A minibinder against a bacterial peptidase S24/S26A/S26B/S26C domain-containing protein

The starting design is a 68-residue minibinder with two helices and three strands, which lies against its target, a bacterial peptidase S24/S26A/S26B/S26C domain-containing protein, largely by pairing strand with strand. All structures and binding effects described here are computed, not measured.

Target sequence: METLEEAVRRLIKSSYGSVSKFSDVIGIPATSIYSALDRGLANTRTELTDKIYRELNIDWETARLDDDFRELKLKSQTANQFFDCPLYGSIAAGTPIEMIEIEDTFPIPSEMHARYPKAFLLRIKGESMNRVLPNGCMALVDPCETIEYDGEPYAVCVNGYDATVKRVRALANGFKLVPDSTDPTYKPVVYDYGVEGTEVITVIGRVVWYCVPFDWSF

Starting design: MSKKEELKSKKLEEIIKKIYKKIEKYLKEEGKEGDYQLQVQPISENEYEANVYDTKDGVSYEFEVEVR

Structure prediction before any mutation:
């Protein structure tokens, strides 16, 4: 895997032939360029490094973020079997899951199916959980009627309408639905059944896993 | 902004895109090409676990990704 420093050395050589010629073009001593490369570019931004980036047409913010995930280690490679799991685009309370139209099926690891044999996939729509569940991902939902793990993501229906996923906290007489989003316009909502007219929360299941497919559109 | 704070301010989609790009390149250089499914989760302050599923060839890869 090529580091930012290695990429800069390569681009200088391919575009200018040498650091000496590149030095002449940008008006920075070659020794200063070598020193910057030896110290590392990704963690330090100076007027000198900005001149290098500009001449090489490198966006430092983008290049630094890409370089942030430098250490990639393959820990295991395992032969695996997959189970074609039903994928739902929407789920409403009061209809048995087997009567709801599936959007598609998607393969999940067979061990995941063995662990959660009744689980199904729900397509996640929107940005309200975007720190933990990307928009368009498929969340694996293990059916349950109660909040066993306080504060975890659950699929729930509000007044029987199509299920949404939020972090759910059980209250003495209700629920608190908490988004997990970079968008601050998504706010926690308290459903206190002691207040007349409070909408009814139906717990559909716990999100135990998710995946994105290869052709996932960003 | 610290690296930790910068990563916390990002949606998981952005992190997945970067990690997937690196994993896809790694697997391609190993002579592998497939329809991959991906799941990424943080395992510590500076580490992510990335699970890659090749459903065509019946293989699962587990990667650890460190943040510099």

The binder's third strand forms backbone hydrogen bonds along the target segment from Asp68 to Asn80, while its first strand pairs with the target around Tyr210 and Val212. The binder's second helix spans both regions, beginning near target Asn130 and running toward the hydrophobic side chains of target Phe69, Leu72 and Leu74. Each mutant is made from, and compared with, the current lead, which at first is the starting design.

Q37L, in the binder's first strand, is predicted to be helpful. Gln37 makes a hydrogen bond to the backbone of target Pro107, whereas leucine rests against target Phe106 and Pro213. Covering these nonpolar rings is probably worth more than the lost bond. Elsewhere, binder Lys18 gains contact with target Asp68. This mutant becomes the current lead.

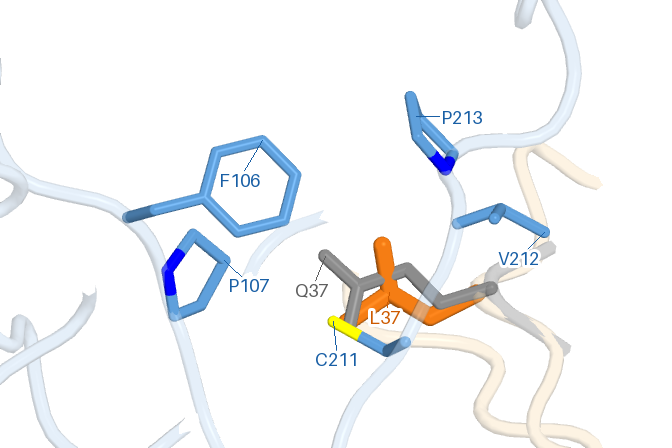
Q37L beside target Phe106, Pro107 and Pro213, with the old side chain in gray, the new one in orange and target residues in blue. The close-ups each come from a single predicted structure, whose polar contacts are dashed; the text counts only contacts that most of the models share.

With K11S, in the loop before the binder's second helix, the modelled interaction gets weaker. Serine still touches target Asn130 but cannot form the lysine's salt bridge with target Glu127, and binder Arg68 loses contact with target Thr3. This mutant alone does not show which loss, if either, matters.

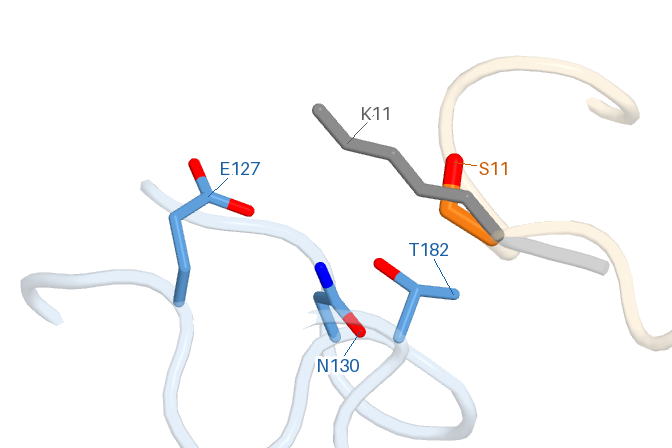
K11S with target Glu127, Asn130 and Thr182.

V40Y, in the first strand, gives a poorer predicted binder. The tyrosine reaches target Pro134 and Tyr210, but the hydrogen bond from this position's backbone to Tyr210 disappears, as does the backbone bond between binder Leu12 and target Asn130. The large ring may make room for itself by displacing its surroundings.

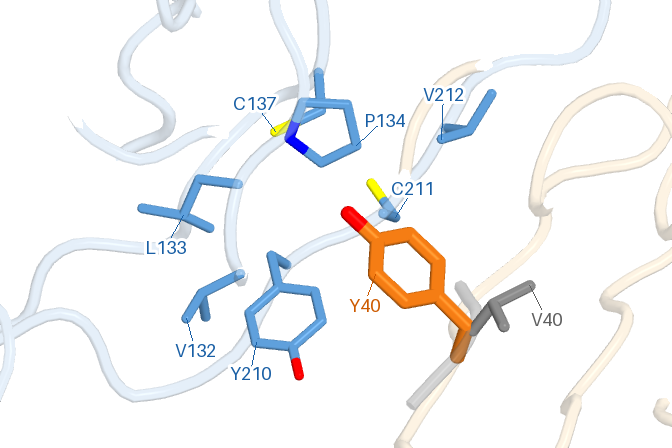
V40Y among target Val132, Pro134, Tyr210 and Val212.

K11L is predicted to be harmless, ranking about level with the current lead. Leucine makes no lasting target contact. Binder Leu12 loses its links to target Asn130 and Tyr210, while binder Lys17 gains contact with target Trp216. Since the bridge to target Glu127 is gone here too, its loss is not enough to explain the serine result. The lead keeps Lys11.

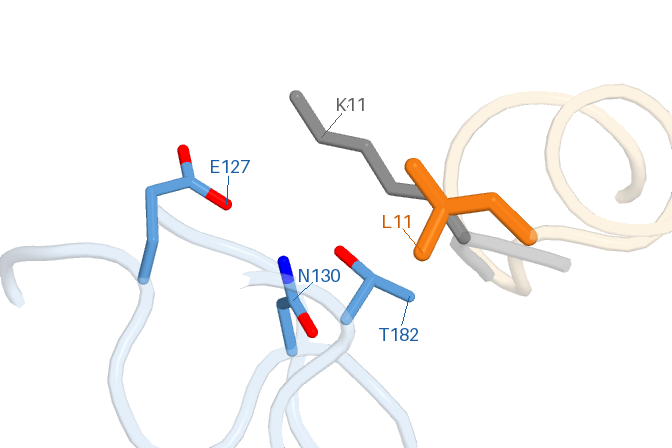
K11L with target Glu127, Asn130 and Thr182.

E66L, in the third strand, is expected to reduce affinity. The backbone pairing with target Arg70 and Glu71 survives, but the salt bridge and side-chain contact with Arg70 do not. The glutamate's attraction to Arg70 apparently outweighs its repulsion from Glu71, although contacts lost by binder Lys21 and Lys22 may contribute.

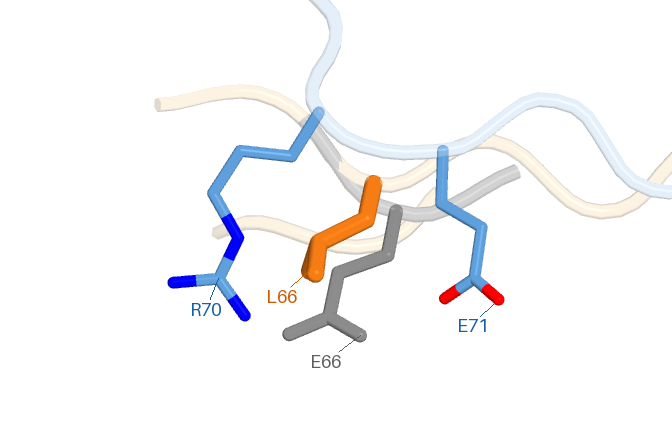
E66L next to target Arg70 and Glu71.

S60D, near the other end of that strand, ranks far lower. Ser60 pairs through its backbone with target Thr78 and sits against target Asn80, to which it is hydrogen-bonded. The mutant cannot be placed reliably on the target, so its contacts are unknown. A larger, charged side chain may fit poorly at such close quarters.

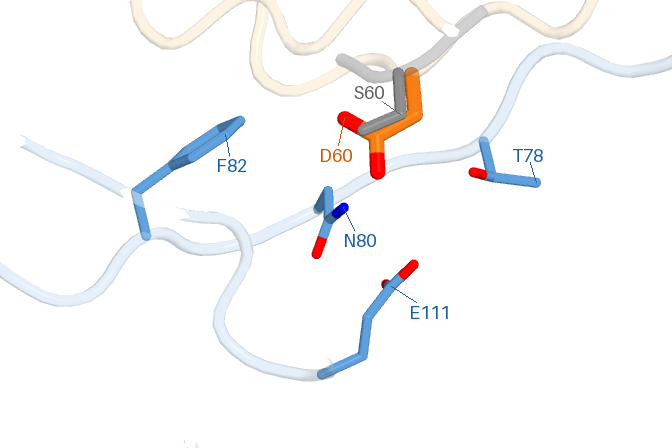
S60D laid onto the earlier design's pose, with target Thr78, Asn80, Phe82 and Glu111.

S60A is predicted to be harmful. Alanine preserves the backbone pairing with target Thr78 and still touches target Asn80, but it has no hydroxyl for the hydrogen bond. Some distant contacts also shift. Together, the two edits at this position suggest a preference for a small, neutral side chain that can form a hydrogen bond.

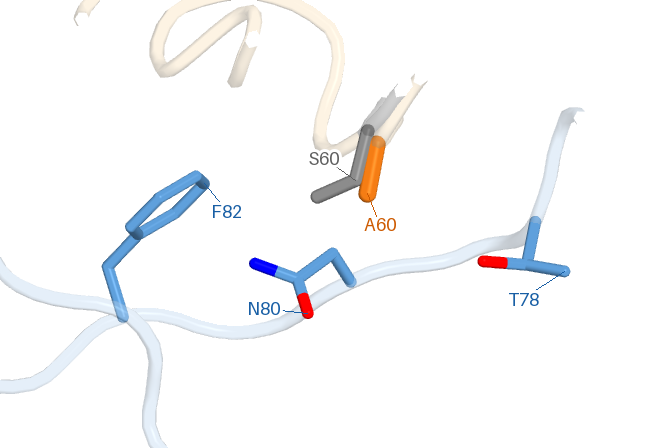
S60A with target Thr78, Asn80 and Phe82.

V67Y, at the end of the third strand, weakens the modelled interaction. Either side chain lies against target Phe69, so the ring finds no new partner, and neighboring binder Glu66 loses its salt bridge with target Arg70. The extra bulk may disturb the same charge pair that E66L removes directly.

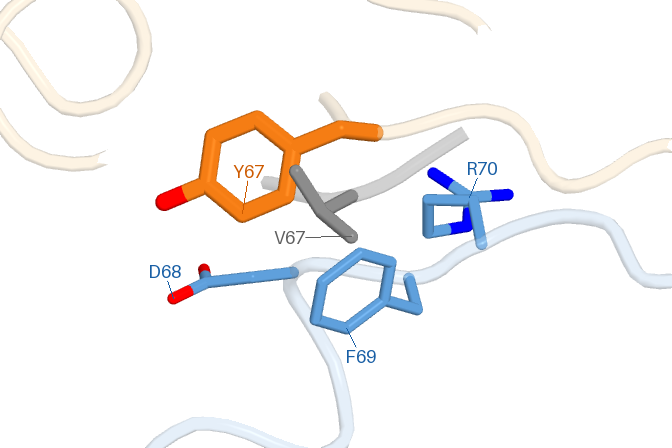
V67Y near target Asp68, Phe69 and Arg70.

L37R makes a much poorer predicted binder. Arginine keeps the leucine's contact with target Phe106 but gives up target Pro213. A charge is costly to shield from water, and the order at this position, leucine above both glutamine and arginine, is consistent with a site that prefers a nonpolar occupant.

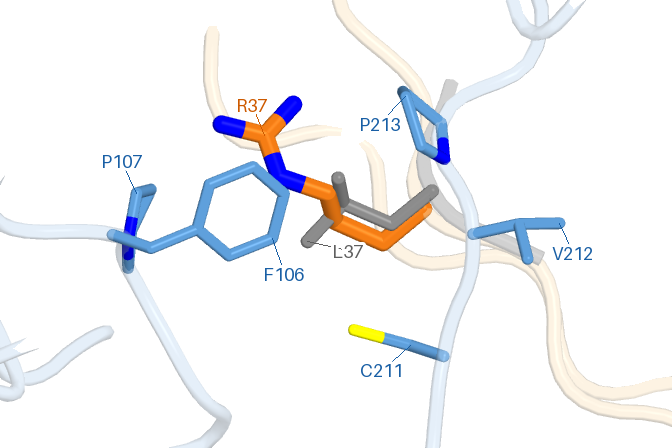
L37R with target Phe106, Pro107 and Pro213.

L7K, in the first helix, leaves predicted affinity essentially unchanged. Neither leucine nor lysine holds a contact with the target, which probably explains why so different a side chain is tolerated. The edit is not carried forward.

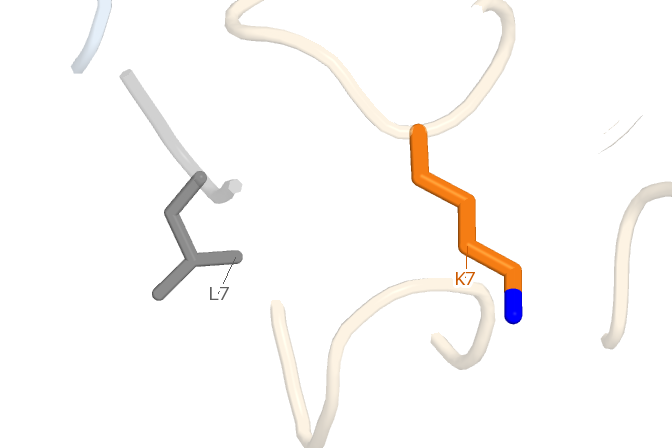
L7K, with the old binder laid onto the new pose and no target residue near enough to draw.

D54L, in the second strand, is expected to reduce affinity sharply. Asp54 only grazes target Phe82, and the mutant has no dependable modelled placement, so the contacts do not explain the result. The aspartate may help shape the binder itself around Tyr53 and Thr55, both of which meet the target.

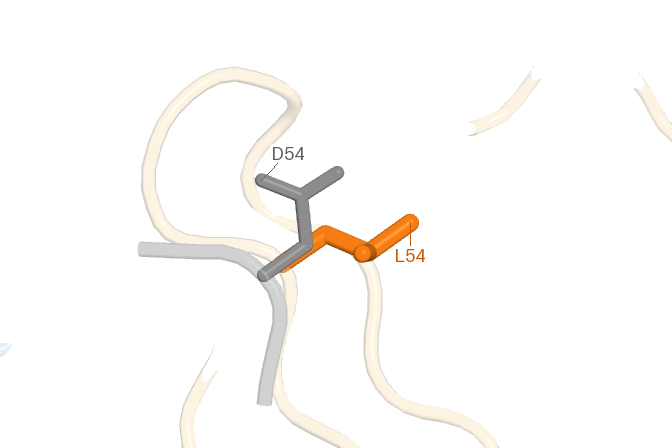
D54L laid onto the earlier design's pose, with no target residue near enough to draw.

With Y61Q, in the third strand, the modelled interaction gets much weaker. Glutamine touches target Leu74 and Gln77, as tyrosine does, and even adds a hydrogen bond to Gln77. A flexible amide is probably a poor substitute for a broad aromatic face. The second helix also loses contacts, including the salt bridge from binder Lys22 to target Asp66, so the cost may not be purely local.

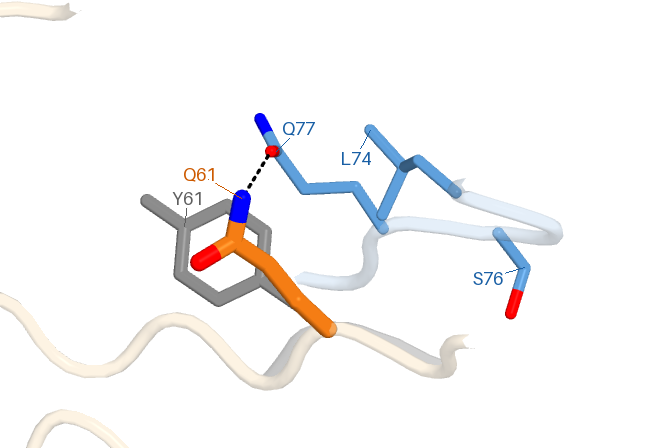
Y61Q beside target Leu74, Ser76 and Gln77.

F63I, two residues along the same strand, ranks lower. Phenylalanine spans target Leu72 and Leu74, while isoleucine reaches only Leu72. Binder Glu66 also loses its backbone bond and salt bridge to target Arg70. Hydrophobic character alone seems insufficient here without the reach of the ring.

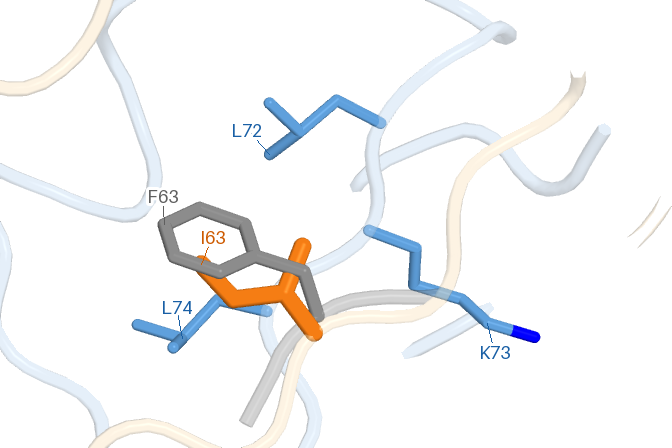
F63I with target Leu72, Lys73 and Leu74, the old binder laid onto the new pose.

V40L makes no appreciable difference to predicted binding. Unlike tyrosine, leucine preserves this position's backbone hydrogen bond to target Tyr210. Binder Leu12 loses contact with that residue, and binder Leu37 gains one with target Cys211. A modest increase in size appears acceptable while the bond holds. Val40 stays in the current lead.

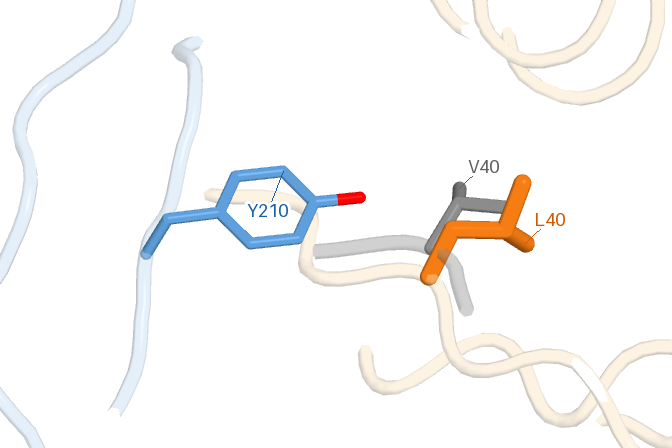
V40L next to target Tyr210.

K22R, in the second helix, is expected to enhance affinity. Arginine retains the lysine's salt bridge with target Asp66 and its contacts with target Met1, Phe69 and Leu72, and it also settles against target Leu65 and Asp66. One turn along, binder Lys25 gains contact with target Leu65 and a hydrogen bond to the backbone of target Thr62. The broad guanidinium group plausibly seats the two helices together more fully while conserving the charge. The edit joins Q37L in the current lead.

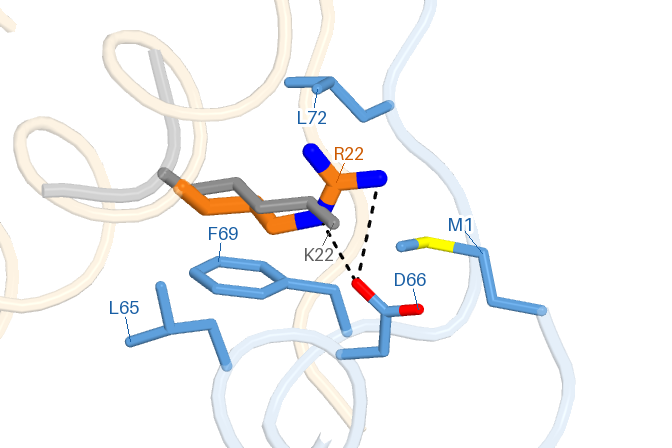
K22R among target Met1, Leu65, Asp66, Phe69 and Leu72.

Y53V, in the second strand, is predicted to be harmful. Tyrosine meets a cluster of rings formed by target Phe82, Pro109 and Trp209. Valine keeps the first two but falls short of the tryptophan. That lost nonpolar contact is a likely cause, and a new hydrogen bond from the backbone of binder Gly58 to target Asn80 does not compensate.

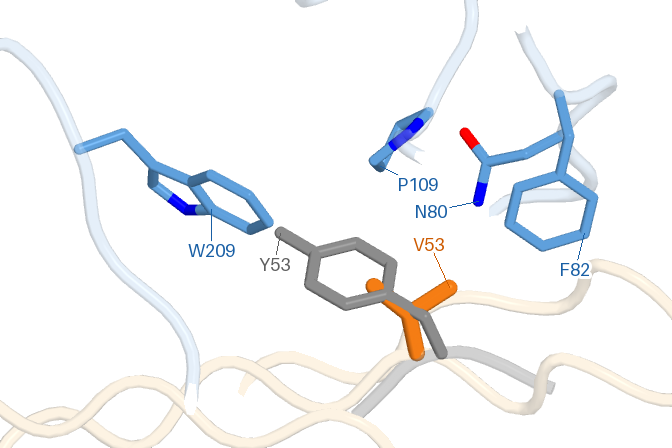
Y53V with target Asn80, Phe82, Pro109 and Trp209.

K25N, in the second helix, ranks far below the current lead. Lys25 lies along target Thr62 and Leu65, bonds to the Thr62 backbone and forms a salt bridge with target Asp66. The short, neutral asparagine sustains none of this, and binder Arg22 and Tyr26 lose contacts too. Both length and charge probably matter, and asparagine's low tendency to form helices may add to the cost.

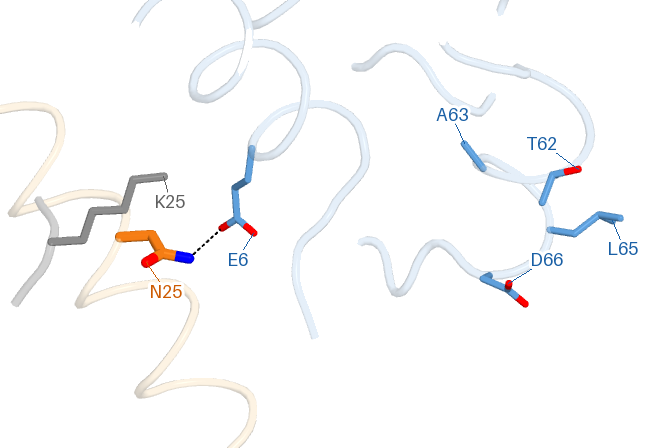
K25N near target Thr62, Leu65 and Asp66.

The best design overall carries Q37L and K22R. It ranks higher than the starting design, and its interface is predicted with confidence.

Final design: MSKKEELKSKKLEEIIKKIYKRIEKYLKEEGKEGDYLLQVQPISENEYEANVYDTKDGVSYEFEVEVR

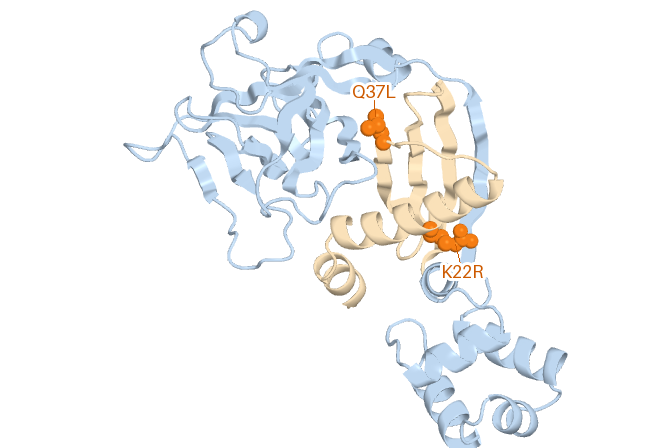
The whole final complex, with the target in pale blue, the binder in pale orange and the side chains changed by Q37L and K22R as orange spheres.

The predictions favor a binder that pairs its backbone with both target segments and covers the nonpolar surface beside them. Binder position 37 is best served, among the residues tried, by leucine against target Phe106 and Pro213. Aromatic rings are favored at binder position 53, reaching target Trp209, and at positions 61 and 63, over target Leu74. Binder position 40 accepts valine or leucine.

Among polar contacts, the predictions favor long, positive side chains facing target Asp66, namely binder Arg22 and Lys25. They also favor binder Glu66 opposite target Arg70 and the small hydroxyl of binder Ser60 beside target Asn80. Binder Asp54 is worth keeping despite its slight contact, whereas positions 7 and 11 each tolerate lysine or leucine.

The changes to avoid in the binder, on the same computed evidence, are arginine at 37, aspartate or alanine at 60, bulky rings at 40 and 67, serine at 11, and smaller replacements for the interface aromatics tested or for Lys25.